Researcher: The target is methylenetetrahydrofolate reductase (NAD(P)H) from the TACK group: MDLAGNKIEHPPKFHVGIAANPNAEPIEPELLKIERKVEIGVDFIQTQCVYDIEVAKAFLKEAERWRVPVIIGITPFKSVGMMKYMIKYVPGIKVPEEIQERIIKAKERGGKQAVYEENVEIFTEMIGELKRTTRLAGCHMMAVGFEWIVPKIIERVEGGQPSYLSLEG

The starting minibinder is: GFLIIAQVRSDDKNEVYAFLRDANGKLKVSRASADDARTVKDDDGRTYRVYELDIDGRRIMLAVPASSS

Predicted starting complex, target first:
Amino acid sequence: MDLAGNKIEHPPKFHVGIAANPNAEPIEPELLKIERKVEIGVDFIQTQCVYDIEVAKAFLKEAERWRVPVIIGITPFKSVGMMKYMIKYVPGIKVPEEIQERIIKAKERGGKQAVYEENVEIFTEMIGELKRTTRLAGCHMMAVGFEWIVPKIIERVEGGQPSYLSLEG
Amino acid sequence: GFLIIAQVRSDDKNEVYAFLRDANGKLKVSRASADDARTVKDDDGRTYRVYELDIDGRRIMLAVPASSS
């Protein structure tokens, strides 16, 4: 399925992306699926949520052969409850025990606010390292319900906060 | 440049922002509303909301999963 919605009557040329699951086990069928879609022609790859930096690195290494930019999916954990729900009920995600412990201990340390701040640390660390060690081209953050986290992560990853994407919103 | 995309909620609407640092080091920002998004399915039957964003002279089609199922 073409994710760009290929009905093109008058538009300029679009950049077309495809979805990928770096957490797939075994990974080989997923890689074959991506390869076939890349052969058809795509402009970038967008992954499902990844919490394990080593999984992200391994996927990004495999993706280098396709010469297509990769954008990694990020879903910060609004609460310990959200995290436990996702681990139990959302197929295809993998959350390392170290990450789980950081979120749980953050709640014990300082409640909801400490959990939010720990998410900033976790994802800033992951994005920063991937920028230094891989050809990662970007990230996609799902931050519905805690939008204030977005400018904090952007500031740490890219420097500077965009003036019109403020915490007001 | 490094592309950052954020999906957020503002006043009961999902909004998608794109951030890209241009060649001069300036952070460019673009926004799309969920009201303008289209719904599509992939080969496996998974449903996506497709946003169109213009940033730094480029038109980007971003597919965001519509649900966890």

Modeller: All structures and binding changes here are computed, and none is confirmed by measurement.

Researcher: The first candidate changes binder Ile4 to Phe and Arg21 to Lys. Ile4 touches target Cys139 and Ile154, while Arg21 salt-bridges target Glu158 and hydrogen-bonds the backbone there and at Gly159. What happens?

Modeller: It is a poorer predicted binder, with no reliable placement. Phenylalanine may crowd the site, or lysine may fail to replace arginine's bonds.

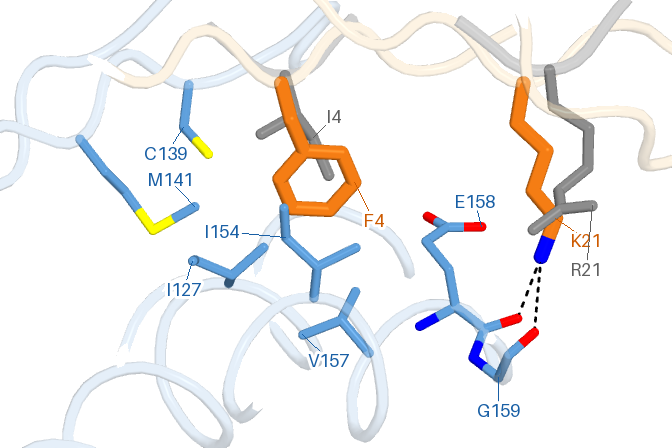
Ile4 to Phe and Arg21 to Lys near target Cys139, Ile154 and Glu158, with old side chains gray, new ones orange and target residues blue. Each close-up shows one of several predicted models, with close polar atoms joined by dashes; only those that persist from model to model count as bonds in the text.

Researcher: What about Met61 to Leu and Ala63 to Ser? Met61 touches target Phe14 and pairs backbones with His15; Ala63 has no stable contact.

Modeller: Predicted binding is about the same. The pose shifts, but leucine keeps both interactions, apparently an adequate hydrophobic replacement. Serine only grazes target Gly17 and Gln46. The parent stays.

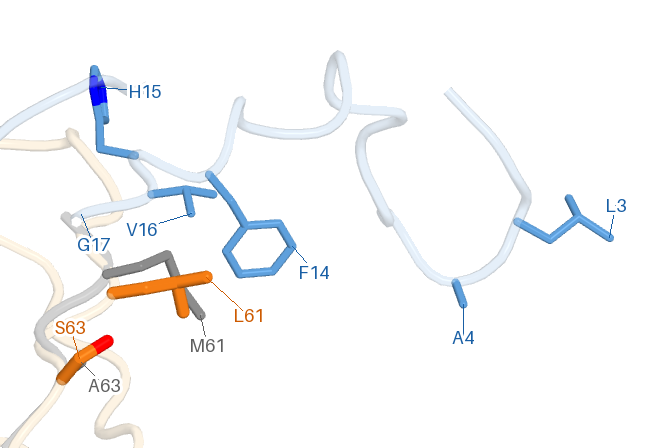
Met61 to Leu and Ala63 to Ser near target Phe14, His15 and Gly17.

Researcher: And Ile4 to Phe again, beside target Cys139 and Ile154, with Arg58 to Asn at a position lacking steady contact?

Modeller: This is inferior by the score, and its pose is uncertain. Two losses sharing Phe4 suggest the ring fits poorly.

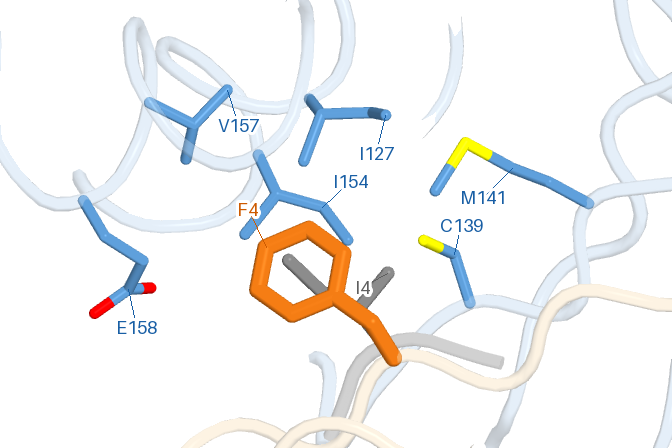
Ile4 to Phe near target Cys139, Met141 and Ile154.

Researcher: Next come Gln7 to Val and Ser69 to Asn. Gln7 touches target Met142 and pairs backbones with Met141 and Ala143; Ser69 has no regular partner.

Modeller: The pair is predicted to diminish binding. No dependable pose emerges, so contacts cannot show which substitution matters.

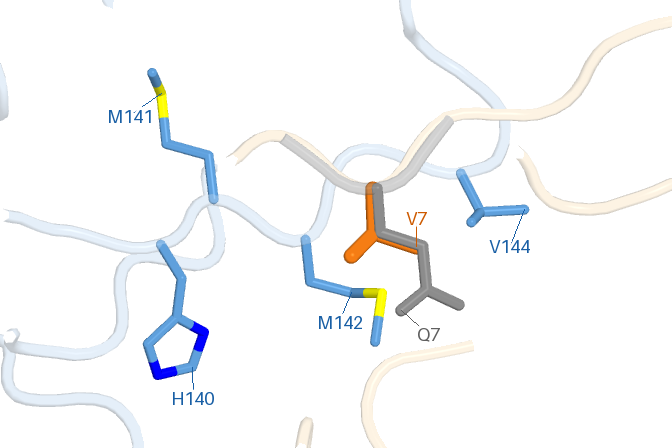
Gln7 to Val near target Met141 and Met142.

Researcher: How about Leu27 to Trp and Ser68 to Pro? Leu27 just brushes target Ile154 and Pro162, and loop residue Ser68 makes no lasting contact.

Modeller: This is expected to be a stronger binder and becomes the parent. Trp27 lies against target Ile154, Glu158, Gln161 and Pro162, while Pro68 only skims target Val90. The broad ring probably covers surface that leucine hardly reaches, outweighing the loss of binder Arg21's salt bridge.

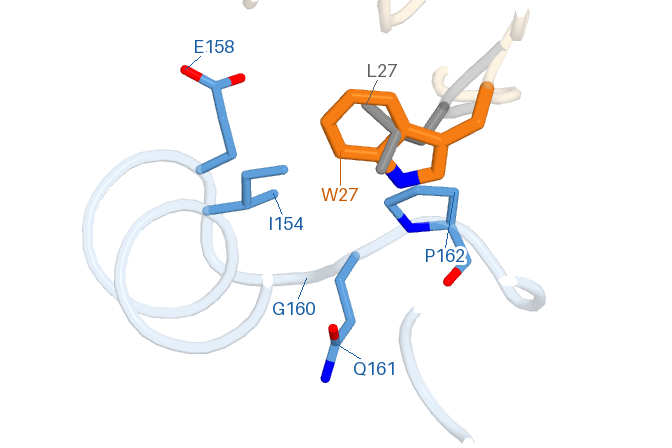
Leu27 to Trp near target Ile154, Glu158, Gln161 and Pro162.

Researcher: Now take Ile4 to Tyr, Tyr48 to Asn and Glu52 to Trp. On the target, the first touches Cys139 and Ile154, the second Ala19 and the third Phe14.

Modeller: The candidate is less likely to bind, by the model. Tyr4 adds target Met141 and a hydrogen bond to Glu158, and Trp52 keeps its partner. However, Asn48 loses contact and binder Gln7 loses two backbone bonds, so the added bulk may disturb strand pairing.

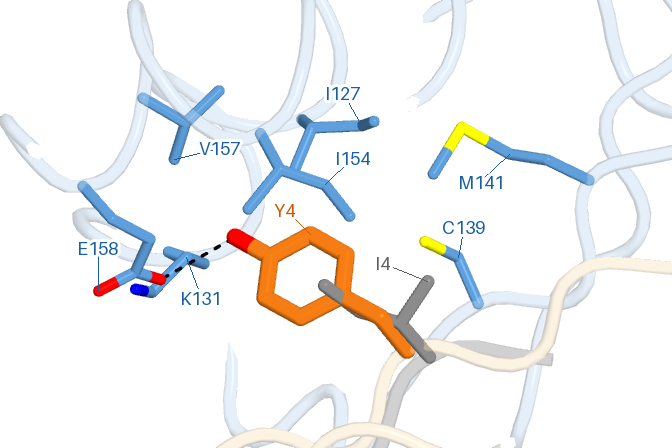
Ile4 to Tyr near target Cys139, Met141, Ile154 and Glu158.

Researcher: What of Ile5 to Arg and Tyr17 to Arg? Ile5 touches target His140 and pairs backbones with Cys139 and Met141; Tyr17 rests on target Tyr164.

Modeller: It is a far poorer predicted binder and cannot be placed with confidence. Long, charged side chains probably suit these packing sites badly.

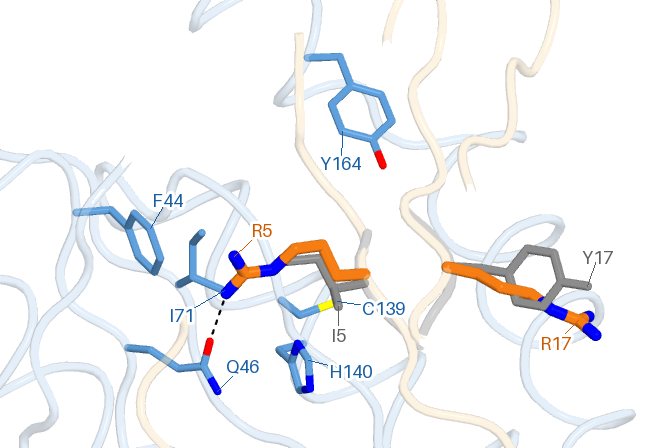
Ile5 to Arg and Tyr17 to Arg near target Phe44, His140 and Tyr164.

Researcher: Consider Gln7 to Val, Asp12 to Gly and Leu62 to Phe. Gln7 runs along target Met141 through Val144, Asp12 has no stable partner, and Leu62 touches target Gln46.

Modeller: Together they are predicted to boost binding greatly, and all carry forward. Phe62 adds target His140, while Val7 keeps two of three backbone bonds. Since Val7 also appears in an earlier loss, the new aromatic packing is a likelier cause, though it is not isolated.

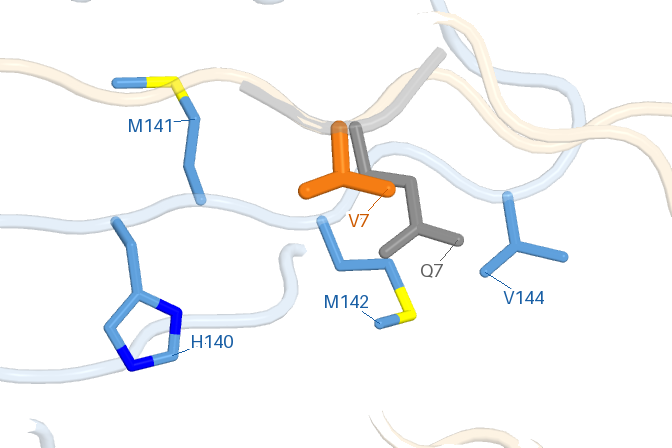
Gln7 to Val near target His140, Met142 and Val144.

Researcher: Then Phe2 to Tyr, Arg9 to Met and Arg21 to Ser? Phe2 nestles among target residues including Ile127, Leu136, Cys139 and Val157. Arg9 grazes target Val144, and Arg21 bonds to target Glu158's backbone.

Modeller: That is far inferior by the score. Met9 gains backbone bonds, but Tyr2 loses target Cys139 and Val157, and Ser21 loses the hydrogen bond. A hydroxyl may be unwelcome in that largely hydrophobic pocket.

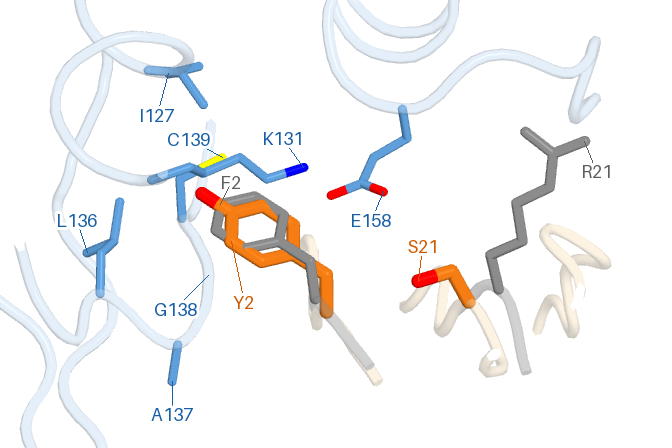
Phe2 to Tyr and Arg21 to Ser near target Ile127, Leu136 and Glu158.

Researcher: What follows from Val7 to Ser and Asp44 to Glu? Val7 touches target Met142 and pairs with Met141 and Ala143; Asp44 has no steady partner.

Modeller: This is a better predicted binder and the new parent. Ser7 hydrogen-bonds target His140 and regains the backbone bond to Val144, while Glu44 salt-bridges target Lys33. Either polar pairing could contribute.

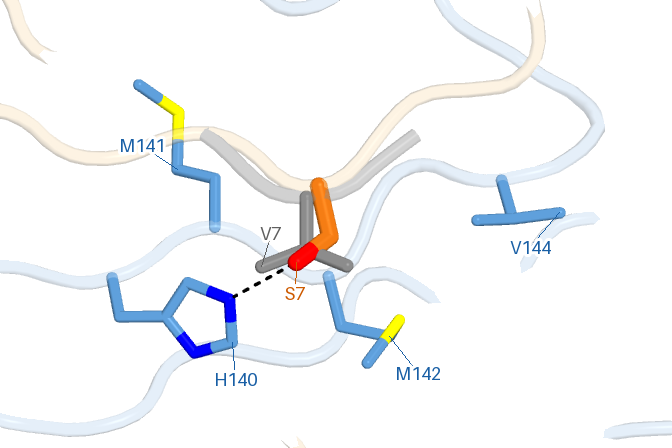
Val7 to Ser near target His140, Met142 and Val144.

Researcher: And Leu3 to Ile with Ser7 to Pro? Leu3 pairs backbones with target Ala137 and Cys139, Ser7 with target Met141, Ala143 and Val144.

Modeller: The result is expected to be a much weaker binder. Ile3 keeps its bonds, but Pro7 makes none and the pose shifts. Proline lacks an amide hydrogen and probably breaks the strand pairing.

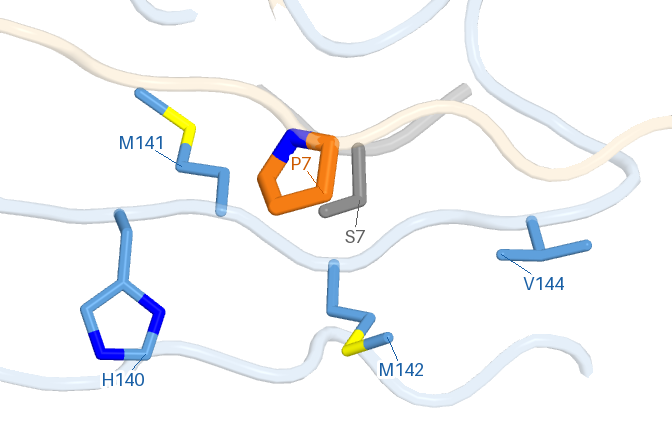
Ser7 to Pro near target His140 and Met141.

Researcher: How do Glu44 to Gln and Arg58 to Asp fare? Glu44 salt-bridges target Lys33, and Arg58 now touches target His15.

Modeller: They are about level by the score, so the parent stays. Asp58 keeps its contact, while Gln44 gives up the salt bridge, suggesting that it contributes little.

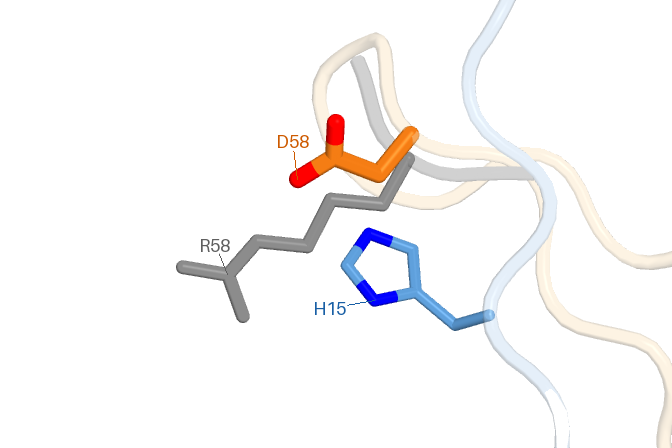
Arg58 to Asp beside target His15.

Researcher: Next are Ser7 to Leu, Glu52 to Ile and Phe62 to Ile. Ser7 hydrogen-bonds target His140, Glu52 touches target Phe14, and Phe62 meets target Phe44, Gln46 and His140.

Modeller: These are predicted to diminish binding sharply. Leu7 retains the backbone bonds and Ile52 its contact, but binder positions 7, 62 and 64 all lose target His140. That histidine appears to be an important anchor.

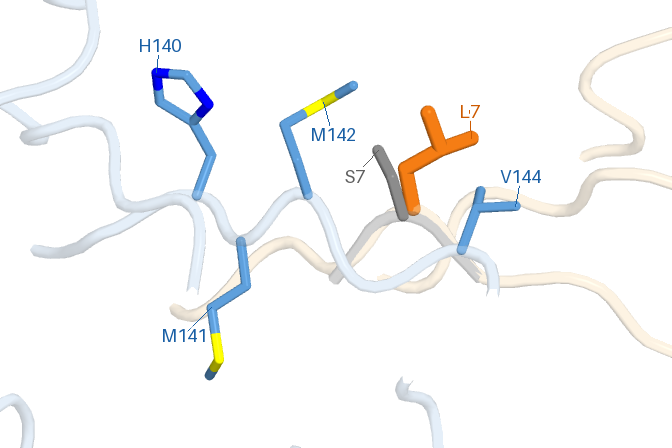
Ser7 to Leu near target His140, Met142 and Val144.

Researcher: What about Phe2 to Asn, in the pocket around target Ile127 and Leu136, with Arg58 to Tyr against target His15?

Modeller: By the model, it is less likely to bind. Tyr58 keeps its partner, but Asn2 retains only target Ala137. A small polar side chain probably leaves the pocket underfilled.

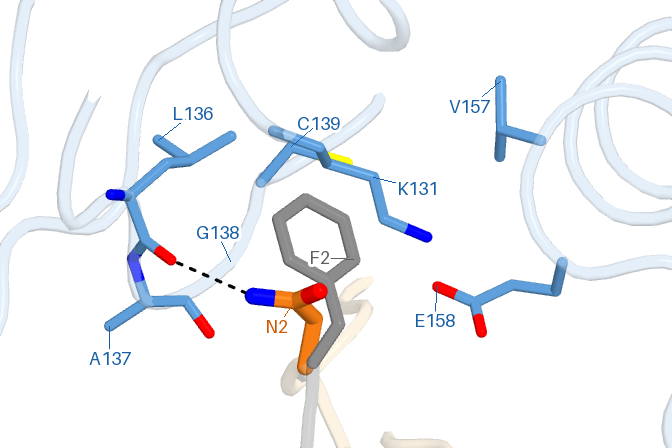
Phe2 to Asn near target Leu136, Ala137 and Val157.

Researcher: And Glu44 to Asp with Arg58 to Lys, where the partners are target Lys33 and His15 respectively?

Modeller: Predicted binding is essentially unchanged, and the parent stays. Both contacts survive, plausibly because each substitution preserves charge.

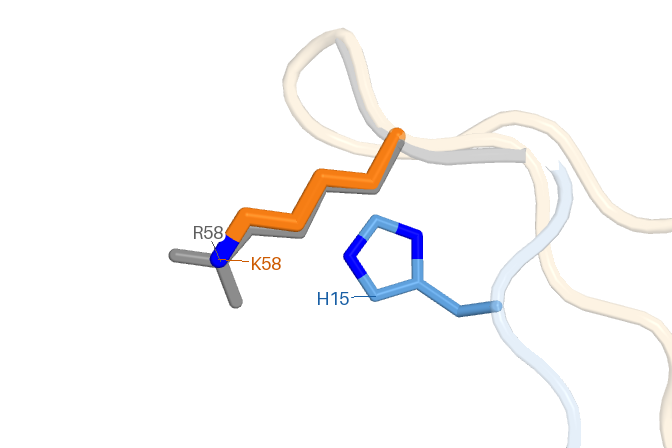
Arg58 to Lys beside target His15.

Researcher: Consider Asp43 to Trp, Arg46 to Asn and Ile60 to Gln. Asp43 lacks a stable contact, Arg46 brushes target Gln48, and Ile60 rests on target Phe44.

Modeller: This is a much poorer predicted binder. Neither Trp43 nor Asn46 holds a contact, and Gln60 leaves target Phe44 to hydrogen-bond His15. The pose shifts and binder Ser7 loses a backbone bond, perhaps because a hydrophobic support is gone.

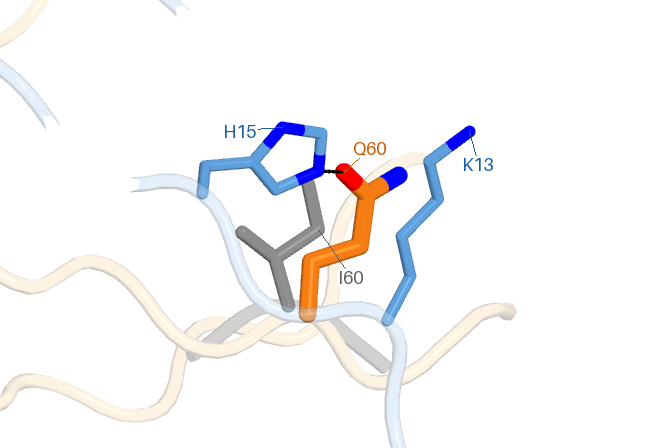
Ile60 to Gln near target Lys13 and His15, with the old binder laid onto the new pose.

Researcher: Which design is best overall?

Modeller: The parent carrying Gln7 to Ser, Asp12 to Gly, Leu27 to Trp, Asp44 to Glu, Leu62 to Phe and Ser68 to Pro. It is far superior to the start by the score, with a confidently predicted interface: GFLIIASVRSDGKNEVYAFLRDANGKWKVSRASADDARTVKDDEGRTYRVYELDIDGRRIMFAVPASPS

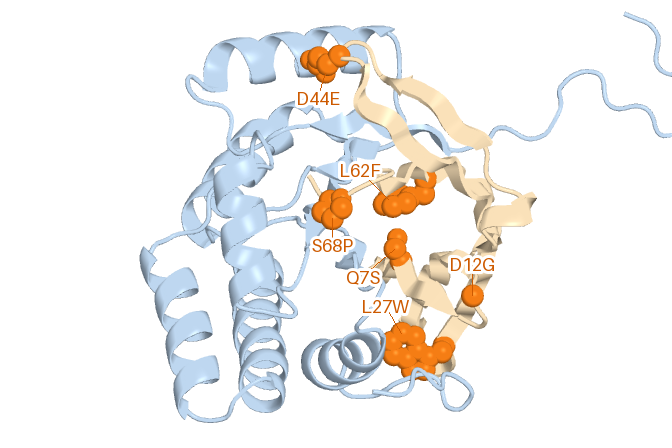
The final complex, with the target pale blue, the binder pale orange and side chains that differ from the start as orange spheres.

Researcher: What does this target want from a binder?

Modeller: The predictions favor backbone pairing of binder positions 3, 5 and 7 along target Ala137 through Val144, and of positions 59 and 61 with target His15. Around this, they favor hydrophobic binder side chains: Phe2 in the pocket by target Ile127, Ile4 and Trp27 on target Ile154, and Ile60 on target Phe44. Target His140 seems best served by a small hydrogen-bonding residue at binder position 7 and an aromatic ring at 62. Binder positions 44 and 58 appear tolerant.

Because the substitutions come in groups, individual effects remain inferences. In the binder, the predictions argue against proline or leucine at 7, aromatic rings at 4, arginine at 5 and 17, added polarity at 2 or 60, and replacing Arg21.